Antibody Fv designs against killer suppression protein HigA

This site on killer suppression protein HigA is chemically mixed. Its helices present acidic and basic side chains alongside a histidine and two tyrosines, while neighbouring loops add amides and a few nonpolar groups. A binder has to cover the hydrophobic patches without leaving the nearby polar groups short of partners. All structures and binding outcomes here are computed, not measured.

Target sequence: MDIVFESSKFEEECNNQRLLVKNHGADRAKRIRKRLDHLRYYANVLEDMRNLPGRCHELIHDRAGQLALDLDHPYRLIFEPADESIPTKSDGGLDWNQVTAVRIIGVENYHGK

Starting Fv: VH: EVQLQQSGAELVKPGASVKLSCTASGFTYNSYYMHWVKQRPEQGLEWIGRIYTGNGKTKYDPKFQGKATITADTSSNSAYLQLSSLTSEDTAVYYCSRFEGKSARAYWGQGTLVTVSA VL: DIQMTQSPSSLSASLGGKVTITCKASQDITDLLAWYQHKPGKGPRLLIHYTNRLQPGIPSRFSGSGSGRDYSFSISNLEPEDIATYYCLQLYQPYTFGGGTKLEIK

Predicted complex (target, then binder):
Amino acid sequence: MDIVFESSKFEEECNNQRLLVKNHGADRAKRIRKRLDHLRYYANVLEDMRNLPGRCHELIHDRAGQLALDLDHPYRLIFEPADESIPTKSDGGLDWNQVTAVRIIGVENYHGK
Amino acid sequence: EVQLQQSGAELVKPGASVKLSCTASGFTYNSYYMHWVKQRPEQGLEWIGRIYTGNGKTKYDPKFQGKATITADTSSNSAYLQLSSLTSEDTAVYYCSRFEGKSARAYWGQGTLVTVSA
Amino acid sequence: DIQMTQSPSSLSASLGGKVTITCKASQDITDLLAWYQHKPGKGPRLLIHYTNRLQPGIPSRFSGSGSGRDYSFSISNLEPEDIATYYCLQLYQPYTFGGGTKLEIK
């Protein structure tokens, strides 16, 4: 599916293996690359990410509209739908079968660091 | 019961076209992948392509572009494989497969034999 | 275009034994690999998704492992119903099957 980045700094990190490892460590860098490759090359729509490890899920409350993929604990890759019109089901929930683009927000510590 | 039922065997002449069908029953889901796979006698499996019924988009192995056309009709829960300009190389069993992303499950039809003979 | 090299092309083994089949990808496929069983007159059967995740109803004597470009599939405690051809399938689109491994049991 299509990927865009909110942060040009993080985009630069993801496009430079040495920089990614420097800023995140080897294990986290490997997981970031894997999650991005799966989003970019495996998934046609967001629903496809349910087939893979990483526990792809929507965030709630003050984070509603964002999604997370697990990295090394306690870190997560945060992203959101980037389609021109955000697809919803009849009940108003996000229609994962119609999400074809995502915006990568960044890496976040699960405990709010 | 979840089931994929494929159309019957075809005996066709070189240069003709054929359209194979695959009908799903027992599913409650309208957005899915339908894949098509070819197996020639004493040969391995070859992925032909797929359609995603959620948006109608197709993808093909480059070897089958121009040979194969995959379509779907969600109102009848059916997908189709059309093969054009048939040659002896097209003699094979053709399988449909429905892949459900959420559960990582694959369901397969029984196969359809296409025989291309003068 | 990703090439999959599957080895061996055929195997002969005894009941109760163990066999191992390998697939090598032409590039890193980030664990995106499935294993299929195919018997004559039937559709292929998905055994393993994402390198090592057994499908529901598949016996634990089937297993998968690997990473990067190098992947393995094993069957332990071989039973007569395991006579089949086995395929790996890489899941970067467009998909590519390995050449297959024909398993016979003596």

Binder residues carry H: for the heavy chain or L: for the light chain, and target residues have no prefix. Numbering is sequential along each chain. Each design is made from, and compared with, the parent sequence, meaning the best one so far.

Design 1. Carrying H:F99W and L:Q93G, the Fv is predicted to be a stronger binder than the parent sequence. H:F99, in CDR-H3, only grazes Y42 and N51, and L:Q93, in CDR-L3, only grazes Y41 and Y42. Neither replacement makes a lasting contact with the target, so the contacts do not explain the gain, and neither mutation can be credited alone. Both are carried forward.

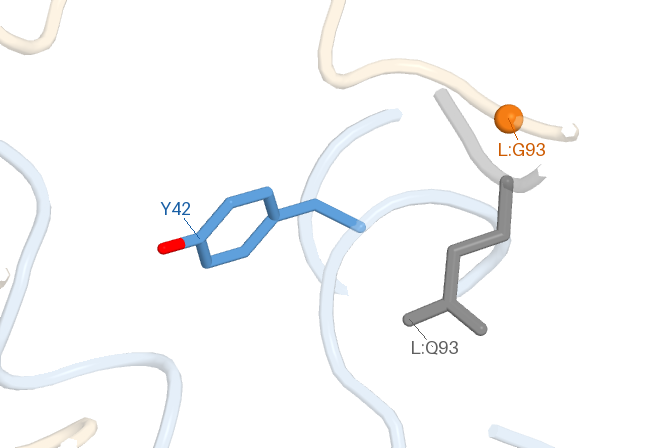
L:Q93G near Y42, with the old side chain in gray, the new residue in orange and the target in blue. Dashes in these pictures mark polar contacts in a single prediction; the description keeps to bonds found in a majority of the models.

Design 2. The predicted effect of H:Y33F, H:N55D and H:S103V on affinity is strongly detrimental. H:Y33, in CDR-H1, packs against and hydrogen-bonds to both N44 and D48, whereas phenylalanine keeps only the packing on N44. H:N55 in CDR-H2 and H:S103 in CDR-H3 make marginal contacts, and their replacements add nothing substantial. Nearby, H:Y52 loses its packing on V45 and a hydrogen bond to N97, and H:G54 loses its backbone bond to Q98. The missing hydroxyl is a plausible cause, though this design does not isolate it. The parent stays.

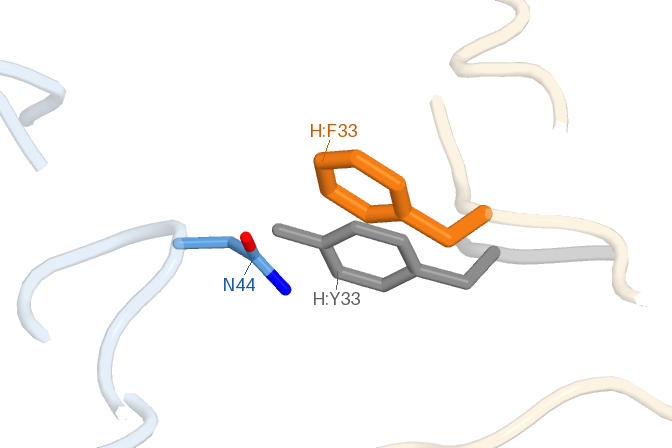
H:Y33F beside N44, with the old binder laid onto the new pose.

Design 3. The L:L91R variant is expected to lose much of its affinity for the target. L:L91, in CDR-L3, packs against Y42. Arginine keeps that packing and adds a hydrogen bond to the Y42 backbone. The likely trouble is that one hydrogen bond does not repay the cost of bringing a long, charged side chain into a nonpolar contact. Leucine is retained.

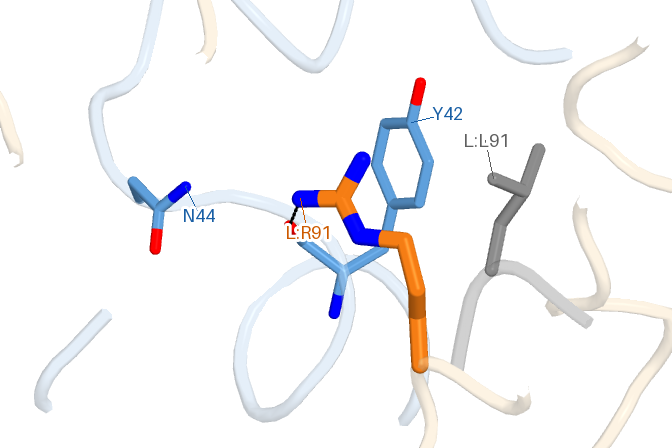
L:L91R with Y42 and N44.

Design 4. Introduce L:L32D and the prediction is a steep decline in binding. L:L32, in CDR-L1, lies against H38, Y42 and L52 at once. With aspartate there, the complex has no reliable pose from which to read new contacts. A short carboxylate that prefers water is presumably a poor cover for two rings and a leucine. The mutation is dropped.

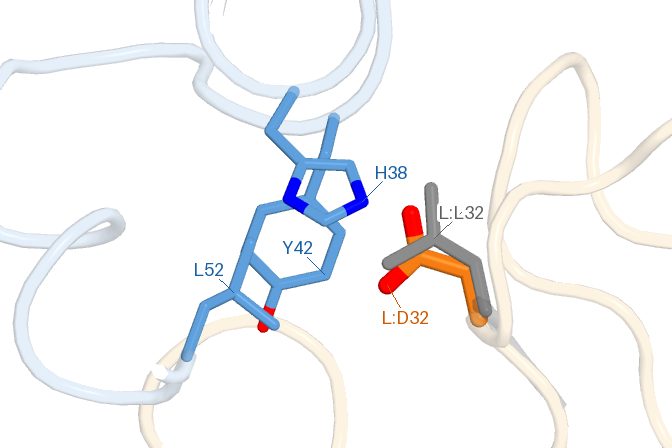
L:L32D near H38, Y42 and L52, with the variant laid onto the earlier design's pose.

Design 5. With H:N55G and L:L32F, the Fv is predicted to be a far weaker binder than the parent sequence. H:N55 only brushes V45, Q98 and T100, while L:L32 makes the packing just described. The variant's placement on the target is uncertain. Phenylalanine is hydrophobic but may be too bulky for the leucine's space, although the glycine could also contribute by loosening CDR-H2. Neither is kept.

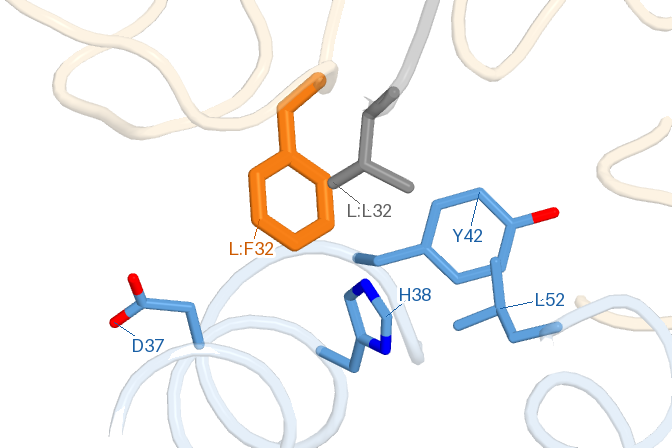
L:L32F with D37, H38, Y42 and L52.

Design 6. For L:L32Y, the computed effect on affinity is heavily detrimental. Again, leucine's packing against H38, Y42 and L52 gives way to a complex with no dependable pose. This time the aromatic substitution stands alone. Together with the aspartate and phenylalanine designs, it suggests that the position needs both the nonpolar character and the modest size of leucine, which stays.

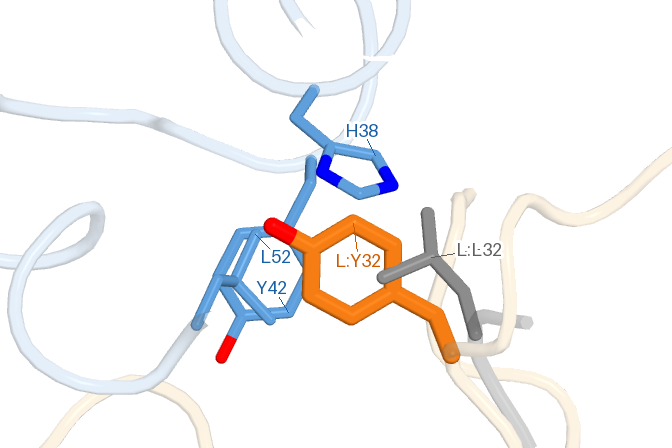
L:L32Y near H38, Y42 and L52, with the variant laid onto the earlier design's pose.

Design 7. The L:R53Y variant is predicted to gain affinity for the target. In the parent, this CDR-L2 arginine packs against P53 and hydrogen-bonds to the backbone of N51. Tyrosine gives up the hydrogen bond and keeps the packing. Aromatic rings stack well on proline, so a flat, uncharged face probably suits this spot better than a flexible cation. This design becomes the parent sequence.

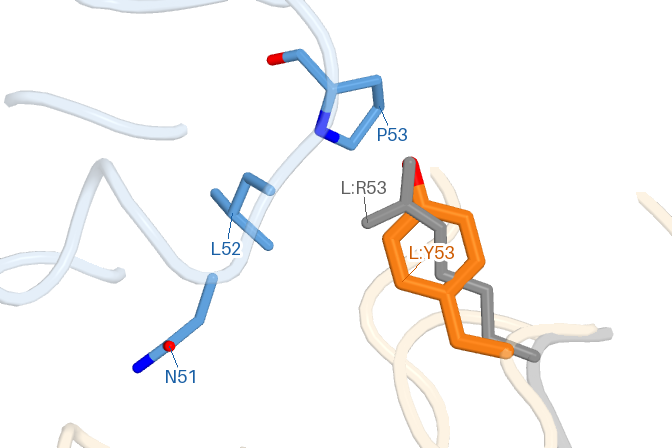
L:R53Y with N51, L52 and P53.

Design 8. Introduce L:D31W, L:Y50F and L:L91I, and modelled binding falls sharply. In the parent, L:D31 in CDR-L1 forms a salt bridge with K34, L:Y50 in CDR-L2 rests against H38, L52 and P53, and L:L91 packs on Y42. The variant cannot be placed with confidence. It removes a charge, removes a hydroxyl and moves a side-chain branch all at once, so the loss cannot be assigned to any one change. All three are discarded.

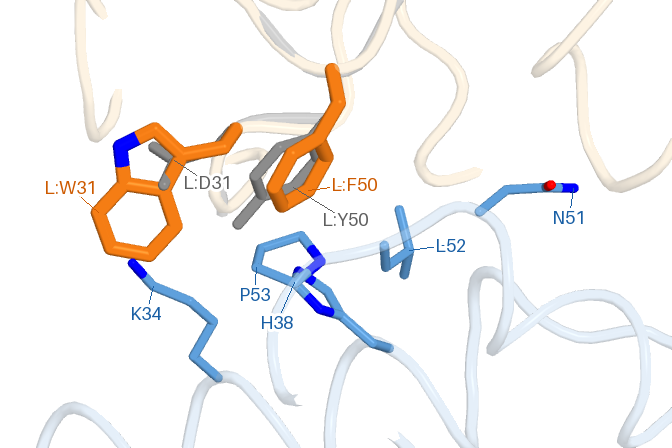
L:Y50F and L:D31W near K34, H38, N51, L52 and P53, with the variant laid onto the earlier design's pose.

Design 9. Carrying H:Y52G, the Fv is expected to bind much more weakly than the parent sequence. This CDR-H2 tyrosine packs against V45 and hydrogen-bonds to both the backbone and side chain of N97. Glycine makes no sustained contact. Hydrogen bonds also disappear between H:Y33 and N44, H:G54 and Q98, and L:Y92 and D37. The tyrosine therefore appears to steady the wider interface as well as making its own contacts, and it is retained.

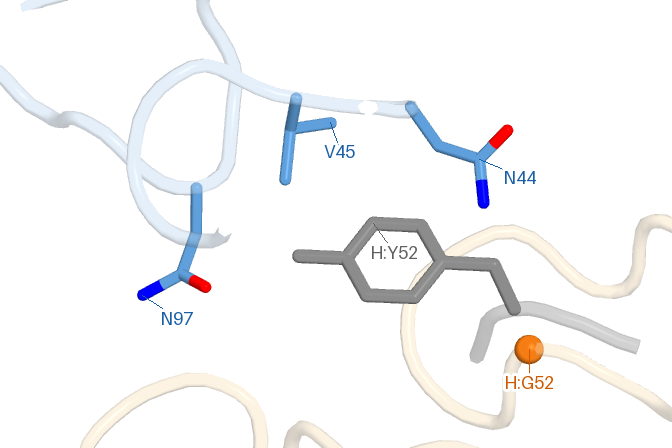
H:Y52G with N44, V45 and N97.

Design 10. The predicted effect of H:G101N, H:A104G and L:T30S on affinity is beneficial. In CDR-H3, H:G101 hardly reaches D48 and N51. Asparagine packs against E47 and D48, hydrogen-bonds to D48 and N97, and bonds to N51 through its own backbone. H:A104G gives up most of its contact with N51. In CDR-L1, L:T30S sheds packing on K34 and D37 and trades a side-chain hydrogen bond to H38 for one to D37, keeping its backbone bond to H38. Meanwhile L:D31 gains packing on K34, and L:Y92 loses its hydrogen bond to D37. An amide that can both donate and accept hydrogen bonds suits this polar patch and may explain the gain, but it is not tested alone. All three mutations enter the parent sequence.

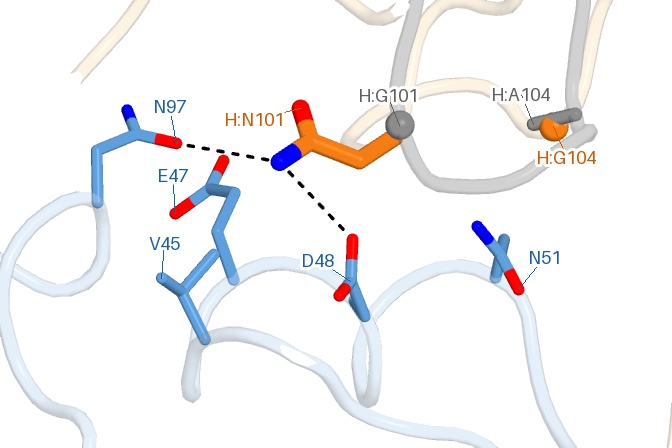
H:G101N and H:A104G with V45, E47, D48, N51 and N97.

Design 11. The L:Y92F variant is expected to keep roughly the affinity of the parent sequence. Either ring at this CDR-L3 position packs against D37 and Y41, and H:K102 picks up packing on R50 in the variant. The hydroxyl no longer bonds to D37 in this parent, which probably explains why it is dispensable. With no clear gain, tyrosine stays.

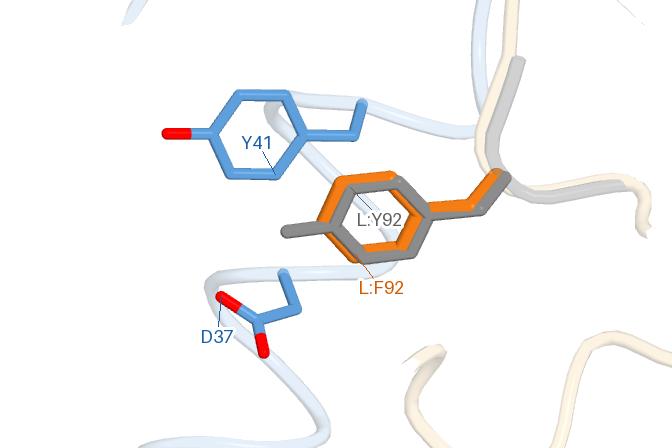
L:Y92F with D37 and Y41.

Design 12. Introduce L:D31Y and the result is a large predicted decline in binding. Aspartate both packs against K34 and forms a salt bridge with it, while tyrosine keeps only the packing. The charge pairing seems to be what counts, a reading consistent with the loss in design 8, where tryptophan occupies this position. The parent is unchanged.

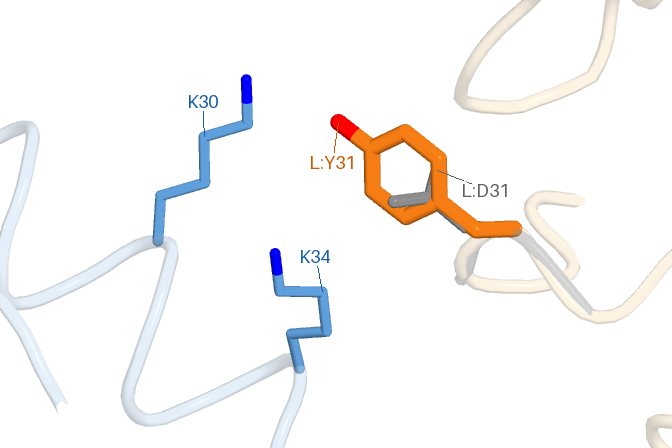
L:D31Y with K30 and K34.

Design 13. With L:L91M, the Fv is predicted to bind about as well as the parent sequence. Methionine packs against Y42 just as leucine does. Set beside the arginine result, this suggests room for another neutral, adaptable side chain. It does not show that any hydrophobic residue will serve, since isoleucine appears only in the much weaker prediction of design 8. Leucine remains.

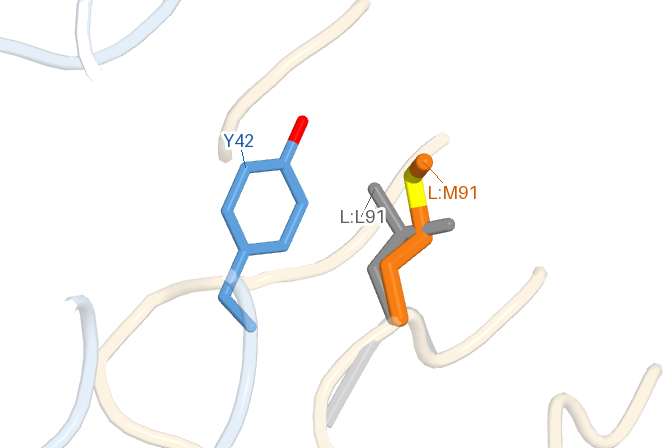
L:L91M against Y42.

Design 14. For L:Y53W, little effect on affinity is expected. Tyrosine in the current parent packs against L52 and P53, and the larger indole keeps both contacts while extending to N51. Either aromatic face seems sufficient to cover this patch, with no evident return on the extra area. Tyrosine is kept.

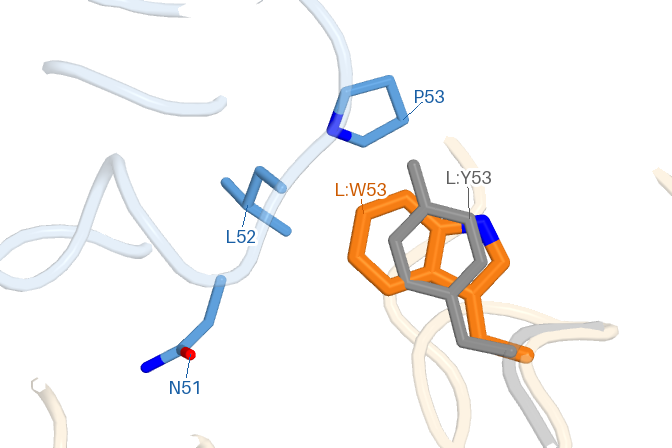
L:Y53W with N51, L52 and P53.

Design 15. The variant with H:S31L, H:R50K and L:D28Y is predicted to hold about the same affinity as the parent sequence. In CDR-H1, leucine packs against N97 as serine does. In CDR-H2, lysine skims N44 as arginine does. In CDR-L1, tyrosine loses the aspartate's faint contact with R33. H:K59 gains a hydrogen bond to N44. These positions look tolerant, although offsetting effects cannot be excluded. None of the mutations is carried forward.

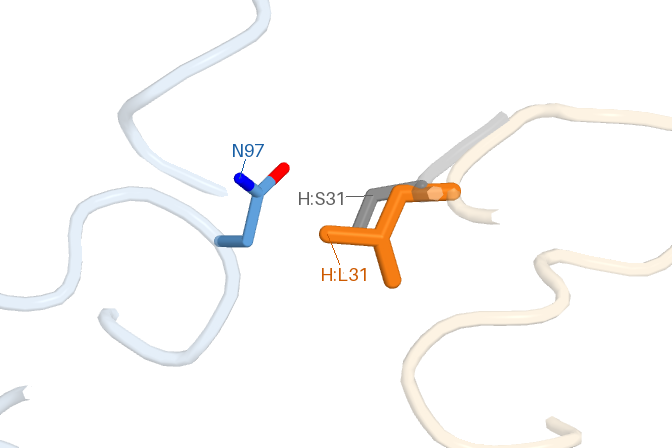
H:S31L beside N97.

Design 16. Introduce H:Y33L and L:Y92F, and predicted binding drops steeply. L:F92 preserves the packing on D37 and Y41, but H:L33 only packs on N44, losing both hydrogen bonds and the contact with D48. As in design 2, bonds from H:Y52 to N97 and H:G54 to Q98 disappear, and here L:D31 also loses packing on K34. New hydrogen bonds from H:R50 to N44 and L:H49 to Y42 do not compensate. Because L:Y92F alone is neutral in this parent, H:Y33L is the likely cause, probably through the loss of tyrosine's polar contacts. The parent stays.

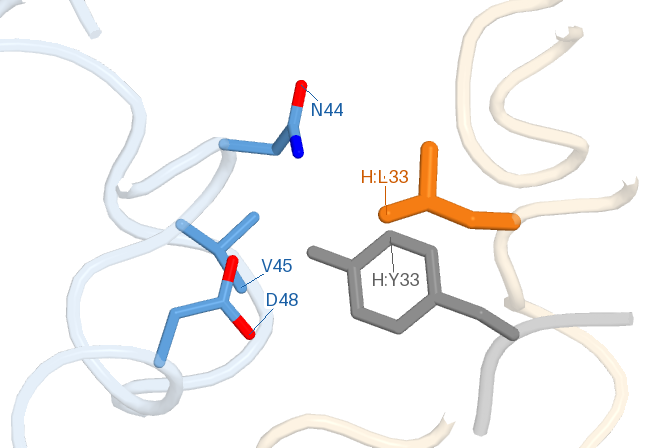
H:Y33L with N44, V45 and D48.

The best sequence overall is design 10, which carries H:F99W, H:G101N, H:A104G, L:T30S, L:R53Y and L:Q93G. It is predicted to bind far better than the starting Fv, with a confidently modelled interface.

Final Fv: VH: EVQLQQSGAELVKPGASVKLSCTASGFTYNSYYMHWVKQRPEQGLEWIGRIYTGNGKTKYDPKFQGKATITADTSSNSAYLQLSSLTSEDTAVYYCSRWENKSGRAYWGQGTLVTVSA VL: DIQMTQSPSSLSASLGGKVTITCKASQDISDLLAWYQHKPGKGPRLLIHYTNYLQPGIPSRFSGSGSGRDYSFSISNLEPEDIATYYCLQLYGPYTFGGGTKLEIK

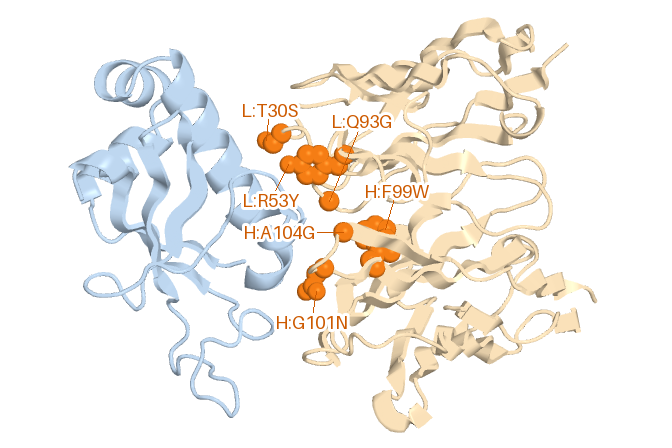
The whole final complex, with the target in pale blue, the binder in pale orange and side chains that differ from the start as orange spheres.

On the heavy chain, the predictions favor side chains that both pack and hydrogen-bond: tyrosine at H:33 for N44 and D48, and tyrosine at H:52 for V45 and N97. Asparagine at H:101 joins this polar network, although its benefit is seen only alongside other mutations.

On the light chain, they favor aspartate at L:31 opposite K34, leucine at L:32 against H38, Y42 and L52, leucine or methionine at L:91 against Y42, and tyrosine or tryptophan at L:53 over L52 and P53. Either tyrosine or phenylalanine serves at L:92. The best design also uses L:S30, L:Y50 and the framework residue L:H49, which hydrogen-bonds to N51, but their separate contributions are untested.

The predictions argue against charge at L:32 or L:91, an aromatic ring at L:31 or L:32, and stripping the polar groups from either heavy-chain tyrosine. An added contact is not enough in itself: this site appears to reward side chains whose size and polarity match the patch they cover.